The starting design is an antibody Fv that sits on a mostly helical face of its target, the NIF system FeS cluster assembly NifU C-terminal domain-containing protein from the TACK group.

Target sequence: MKDLKRIIEDAIFEYNRYRSPEAEARLLSISGNEVKIEFSGSICYTCGFYDYFEDYRVILEEMGLKTVISEIKEVDEKAIVKFSIIGESD

Starting design: VH: QVQLVQSGAEVKKPGASVKVSCKGSGYTFTSNIMHWVRQAPGQRLEWIGEILVELRIAKYNQKFKGRVTLTVDISASTAYMELSSLRSEDTAVYYCARRAGGSLELIWGQGTLVTVSS VL: DVVMTQSPLSLPVTPGEPASISCRSSQSVLYEPNNNRLNWYLQKPGQSPQLLIYGASNRFSGVPDRFSGSGSGTDFTLKISRVEAEDVGVYYCMQLYHYPDTFGQGTKVEIK

Binder residues carry H: (heavy chain) or L: (light chain), and target residues have no prefix. Numbering is sequential along each chain. The heavy chain surrounds Tyr18 and reaches the helix bearing Val58, Ile59 and Glu62. The light chain covers Glu9 and Phe13, and both chains meet Arg17. All structures and outcomes here are computed, and none has been tested experimentally.

## Mutant 1

Q: What does H:Thr30Lys do in CDR-H1?

A: The modelled interface is essentially unchanged. Threonine only grazes Glu62, and lysine does the same, forming no salt bridge despite its opposite charge. Threonine stays.

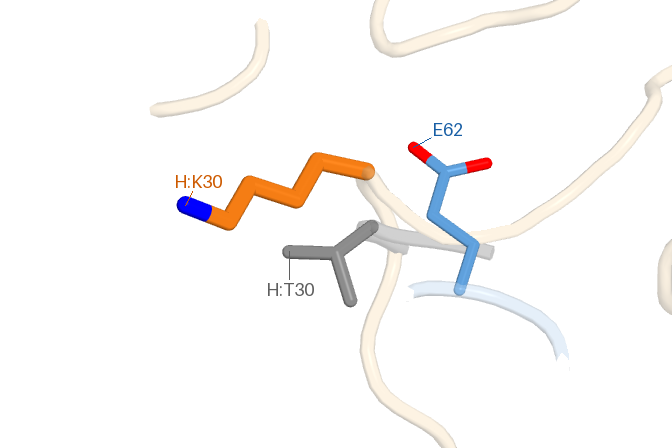
H:Thr30Lys beside Glu62, with the old side chain gray, the new one orange and the target blue. Dashes in these pictures mark polar contacts in a single prediction; the description keeps to bonds found in a majority of the models.

## Mutant 2

Q: How does H:Ile51Phe fare in CDR-H2?

A: It is predicted to bind about as well and is not kept. Isoleucine brushes Tyr18, while phenylalanine makes no lasting target contact. Neighbouring H:Leu52 loses its packing against Ile59, at no evident cost.

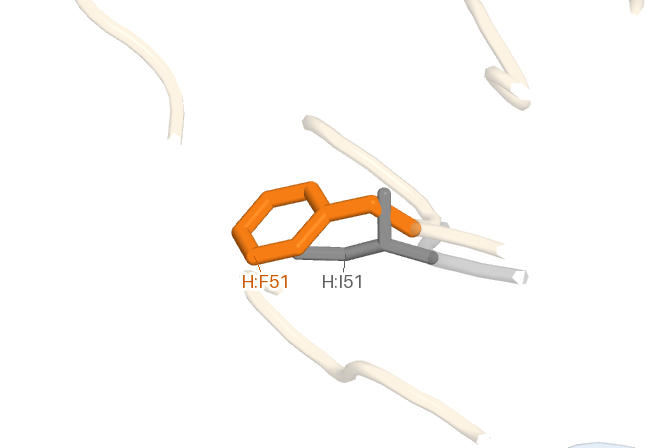
H:Ile51Phe, with no target residue near enough to draw.

## Mutant 3

Q: What follows from L:Asn35Tyr in CDR-L1?

A: The modelled interface deteriorates, so asparagine remains. Its small amide hydrogen-bonds to Asp10. A bulky ring may not fit there, but the mutant cannot be placed reliably enough to tell.

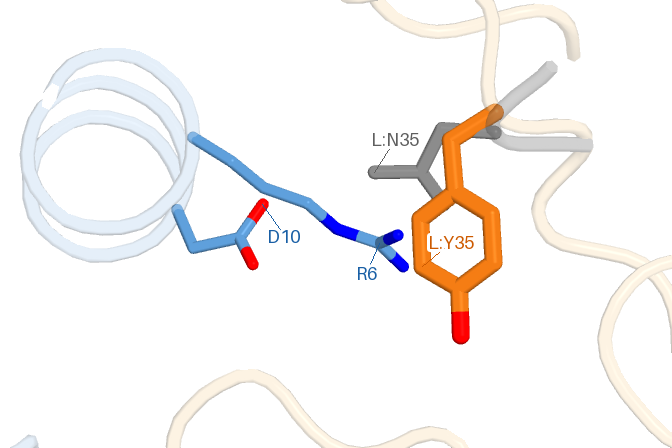
L:Asn35Tyr with Arg6 and Asp10.

## Mutant 4

Q: What is the effect of L:Tyr31Pro in the same loop?

A: This mutant is predicted to bind worse and is dropped. Tyrosine lies against Glu9 and Phe13 and hydrogen-bonds to their backbone. Proline cannot supply those bonds and may distort the loop, although its pose is uncertain.

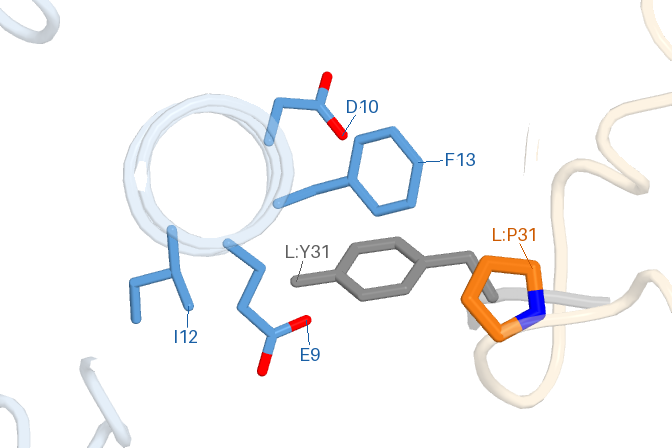
L:Tyr31Pro laid onto the earlier design's pose, with Glu9, Asp10, Ile12 and Phe13.

## Mutant 5

Q: How does L:Tyr31Val compare with the best design so far?

A: The two come out about level, and tyrosine stays. Valine gives up the hydrogen bonds and Glu9 packing but still rests on Phe13, suggesting that this nonpolar contact matters most. Elsewhere, H:Leu55 loses contact with Ile59 and L:Glu32 no longer sits near the like-charged Glu9, effects that may offset each other.

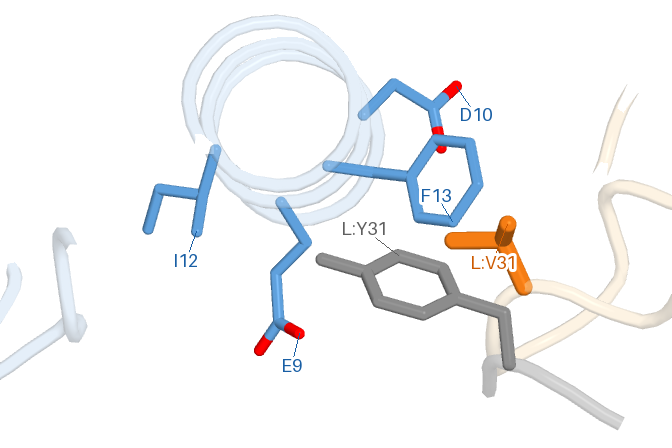
L:Tyr31Val with Glu9, Asp10, Ile12 and Phe13.

## Mutant 6

Q: What happens with H:Leu55Phe in CDR-H2?

A: Predicted binding worsens, and leucine is retained. It nestles against Asp55, Val58 and Ile59, where a larger, rigid ring may fit poorly. The mutant has no dependable pose to confirm this.

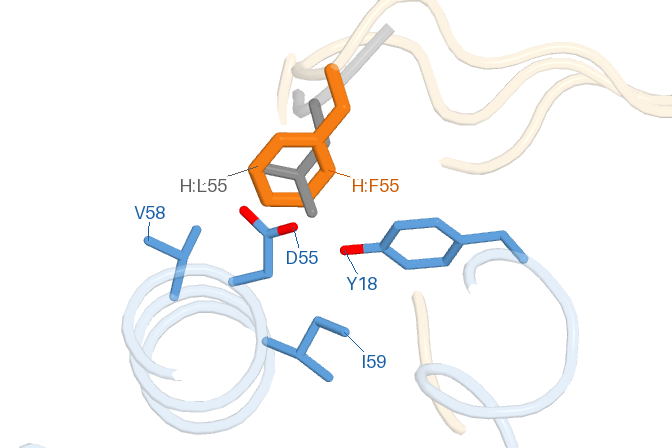
H:Leu55Phe among Tyr18, Asp55, Val58 and Ile59.

## Mutant 7

Q: What does L:Arg37Asn do in CDR-L1?

A: The modelled interface deteriorates, and the change is discarded. Arginine's long side chain lies against Phe13. Asparagine is probably too short to do so, though how this mutant sits is unresolved.

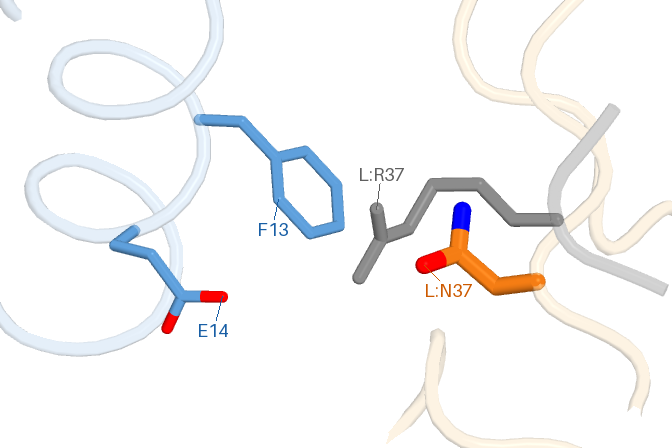
L:Arg37Asn with Phe13 and Glu14.

## Mutant 8

Q: How does H:Glu54Val fare in CDR-H2?

A: The modelled interface improves, making this the best design so far. Glutamate presses against Glu62, bringing like charges together. Valine keeps that packing and adds Val58, so the gain plausibly combines relief of repulsion with hydrophobic contact.

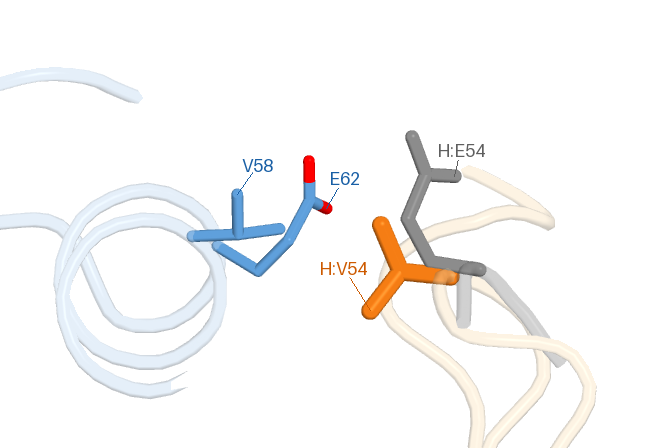
H:Glu54Val with Val58 and Glu62.

## Mutant 9

Q: With H:Val54 in place, what follows from L:Tyr31Asp?

A: The mutant is predicted to bind worse and is set aside. Here tyrosine bonds to the Glu9 backbone and leans on Phe13, which aspartate hardly reaches. Together with the valine and proline results, this suggests a need for nonpolar contact without backbone strain.

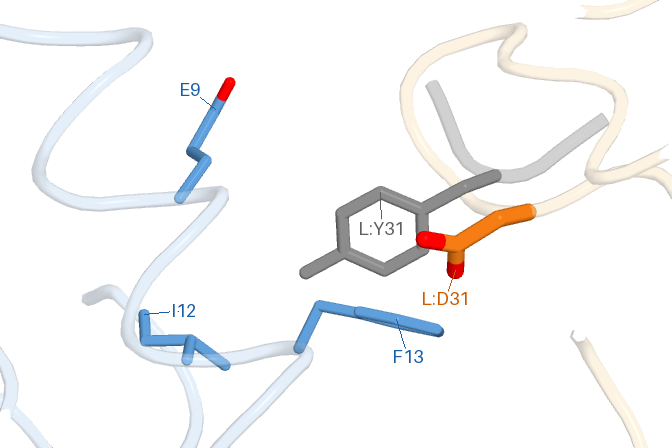
L:Tyr31Asp with Glu9, Ile12 and Phe13.

## Mutant 10

Q: What is the effect of L:Glu32Thr in CDR-L1?

A: It is predicted to bind better and is carried forward. Glutamate sits against the like-charged Glu9, whereas threonine keeps the packing and replaces a likely repulsion with a hydrogen bond. Other new hydrogen bonds may contribute: L:Asn35 to Arg6, L:Tyr31 to the Phe13 backbone, and the H:Gly102 backbone to Lys2.

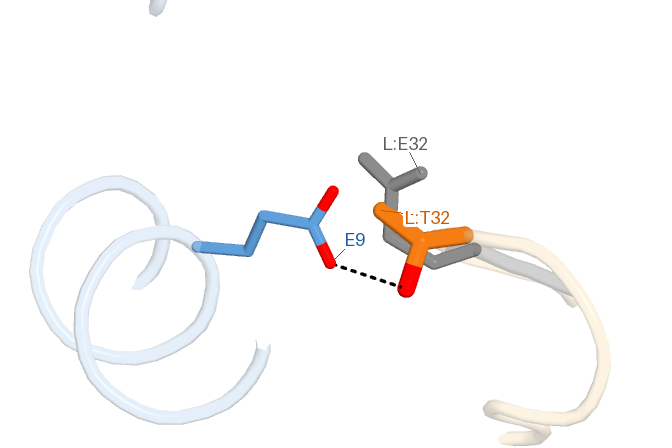
L:Glu32Thr beside Glu9.

## Mutant 11

Q: What happens with L:Asp101Glu in CDR-L3?

A: The modelled interface deteriorates, so aspartate stays. Both acids form a salt bridge with Arg17, and the contacts do not explain the difference.

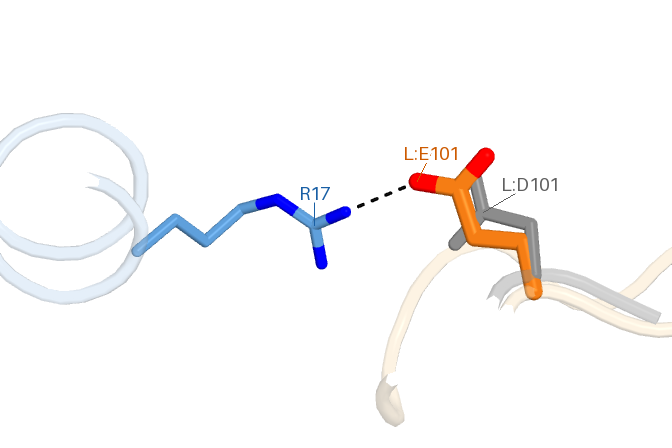
L:Asp101Glu beside Arg17.

## Mutant 12

Q: What does H:Gly101Trp do in CDR-H3?

A: Binding is predicted to be worse, and the change is not kept. Glycine scarcely meets Glu14 and Met63, while tryptophan packs against both, plus Ile59 and Glu62. However, H:Leu52 and H:Leu55 lose Ile59, and L:Asn35 loses its bond to Arg6. The large ring may gain its contacts by displacing others.

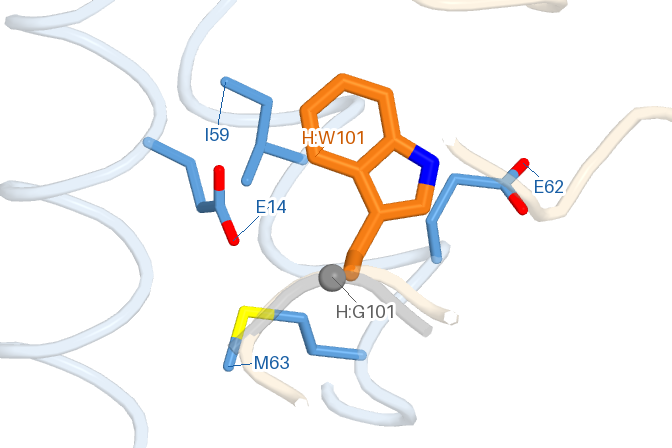
H:Gly101Trp with Glu14, Ile59, Glu62 and Met63.

## Mutant 13

Q: What does H:Gly101Ile do at the same position?

A: The modelled interface improves, and this becomes the best design so far. Isoleucine packs against Glu14, Glu62 and Met63, apparently filling the space glycine leaves with less crowding than tryptophan. H:Leu52 again loses Ile59, but H:Leu55 holds on to it. H:Thr30 gains a hydrogen bond to Glu62 as H:Ser31 loses one.

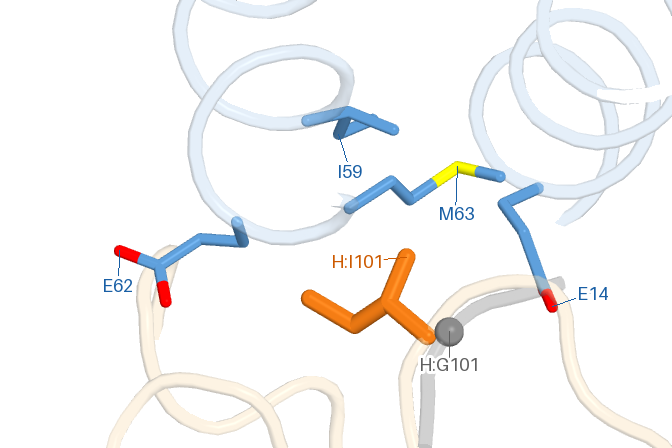
H:Gly101Ile with Glu14, Ile59, Glu62 and Met63.

## Mutant 14

Q: How does H:Glu50Leu fare in CDR-H2?

A: It is predicted to bind worse, so glutamate remains. The acid packs against Arg17 and Tyr18, forming a salt bridge with the first and a hydrogen bond with the second. Leucine keeps only the Tyr18 packing, and H:Thr30 and the H:Ser31 backbone lose their bonds to Glu62. A new bond from H:Arg99 to Tyr18 seems insufficient to compensate.

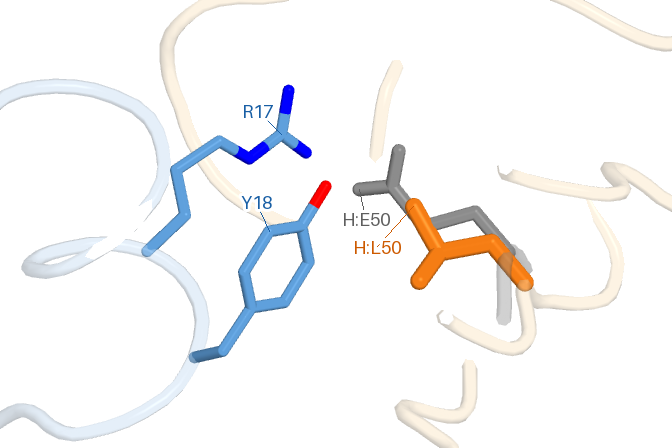
H:Glu50Leu with Arg17 and Tyr18.

## Mutant 15

Q: What follows from H:Ile57Tyr in CDR-H2?

A: The modelled interface holds about steady, and isoleucine is kept. Both residues lie against Tyr18 and Arg19, and tyrosine adds packing with Asp55 and hydrogen bonds to Arg19 and Asp55. H:Leu52 regains Ile59, but H:Ile33 loses Tyr18, which may cancel the gains.

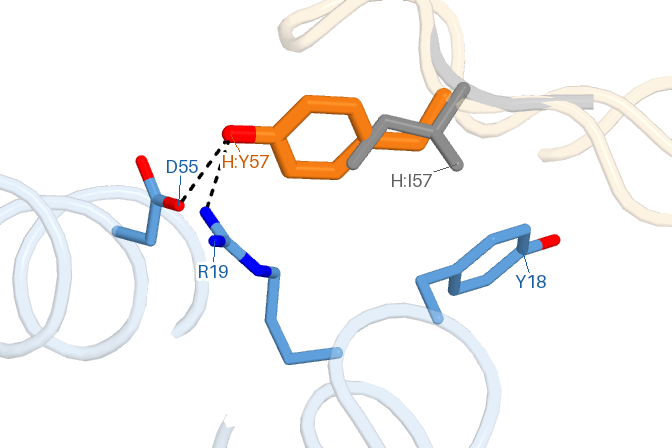
H:Ile57Tyr with Tyr18, Arg19 and Asp55.

## What the target wants

The best design overall combines H:Glu54Val, L:Glu32Thr and H:Gly101Ile. It is predicted to bind far better than the start, with a confidently modelled interface.

Final design: VH: QVQLVQSGAEVKKPGASVKVSCKGSGYTFTSNIMHWVRQAPGQRLEWIGEILVVLRIAKYNQKFKGRVTLTVDISASTAYMELSSLRSEDTAVYYCARRAIGSLELIWGQGTLVTVSS VL: DVVMTQSPLSLPVTPGEPASISCRSSQSVLYTPNNNRLNWYLQKPGQSPQLLIYGASNRFSGVPDRFSGSGSGTDFTLKISRVEAEDVGVYYCMQLYHYPDTFGQGTKVEIK

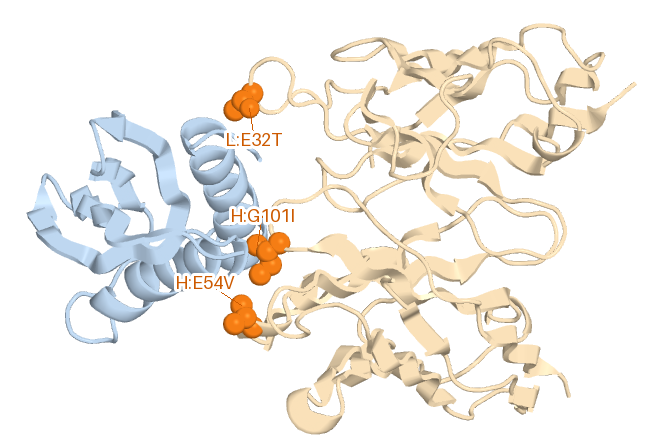
The final complex, with the target pale blue, the binder pale orange and the side chains that differ from the start as orange spheres.

The predictions favor acids at H:50 and L:101 facing Arg17, specifically glutamate and aspartate respectively. Tyr18 is enclosed by H:Ile33, H:Leu52, H:Ile57 and H:Lys59, while H:Arg99 pairs with Glu14. Phe13 is covered by L:Arg37, L:Tyr97 and position L:31, where tyrosine or valine serves.

Near the target's acids, the models prefer modest, uncharged side chains: valine at H:54 and isoleucine at H:101 for packing, and threonine at L:32 and asparagine at L:35 for hydrogen bonds. They disfavor acids facing Glu9 or Glu62, proline or aspartate at L:31, and shortening L:Arg37 to asparagine. They also count against the aromatic rings tried at L:35, H:101 and H:55, where leucine suits the Ile59 patch.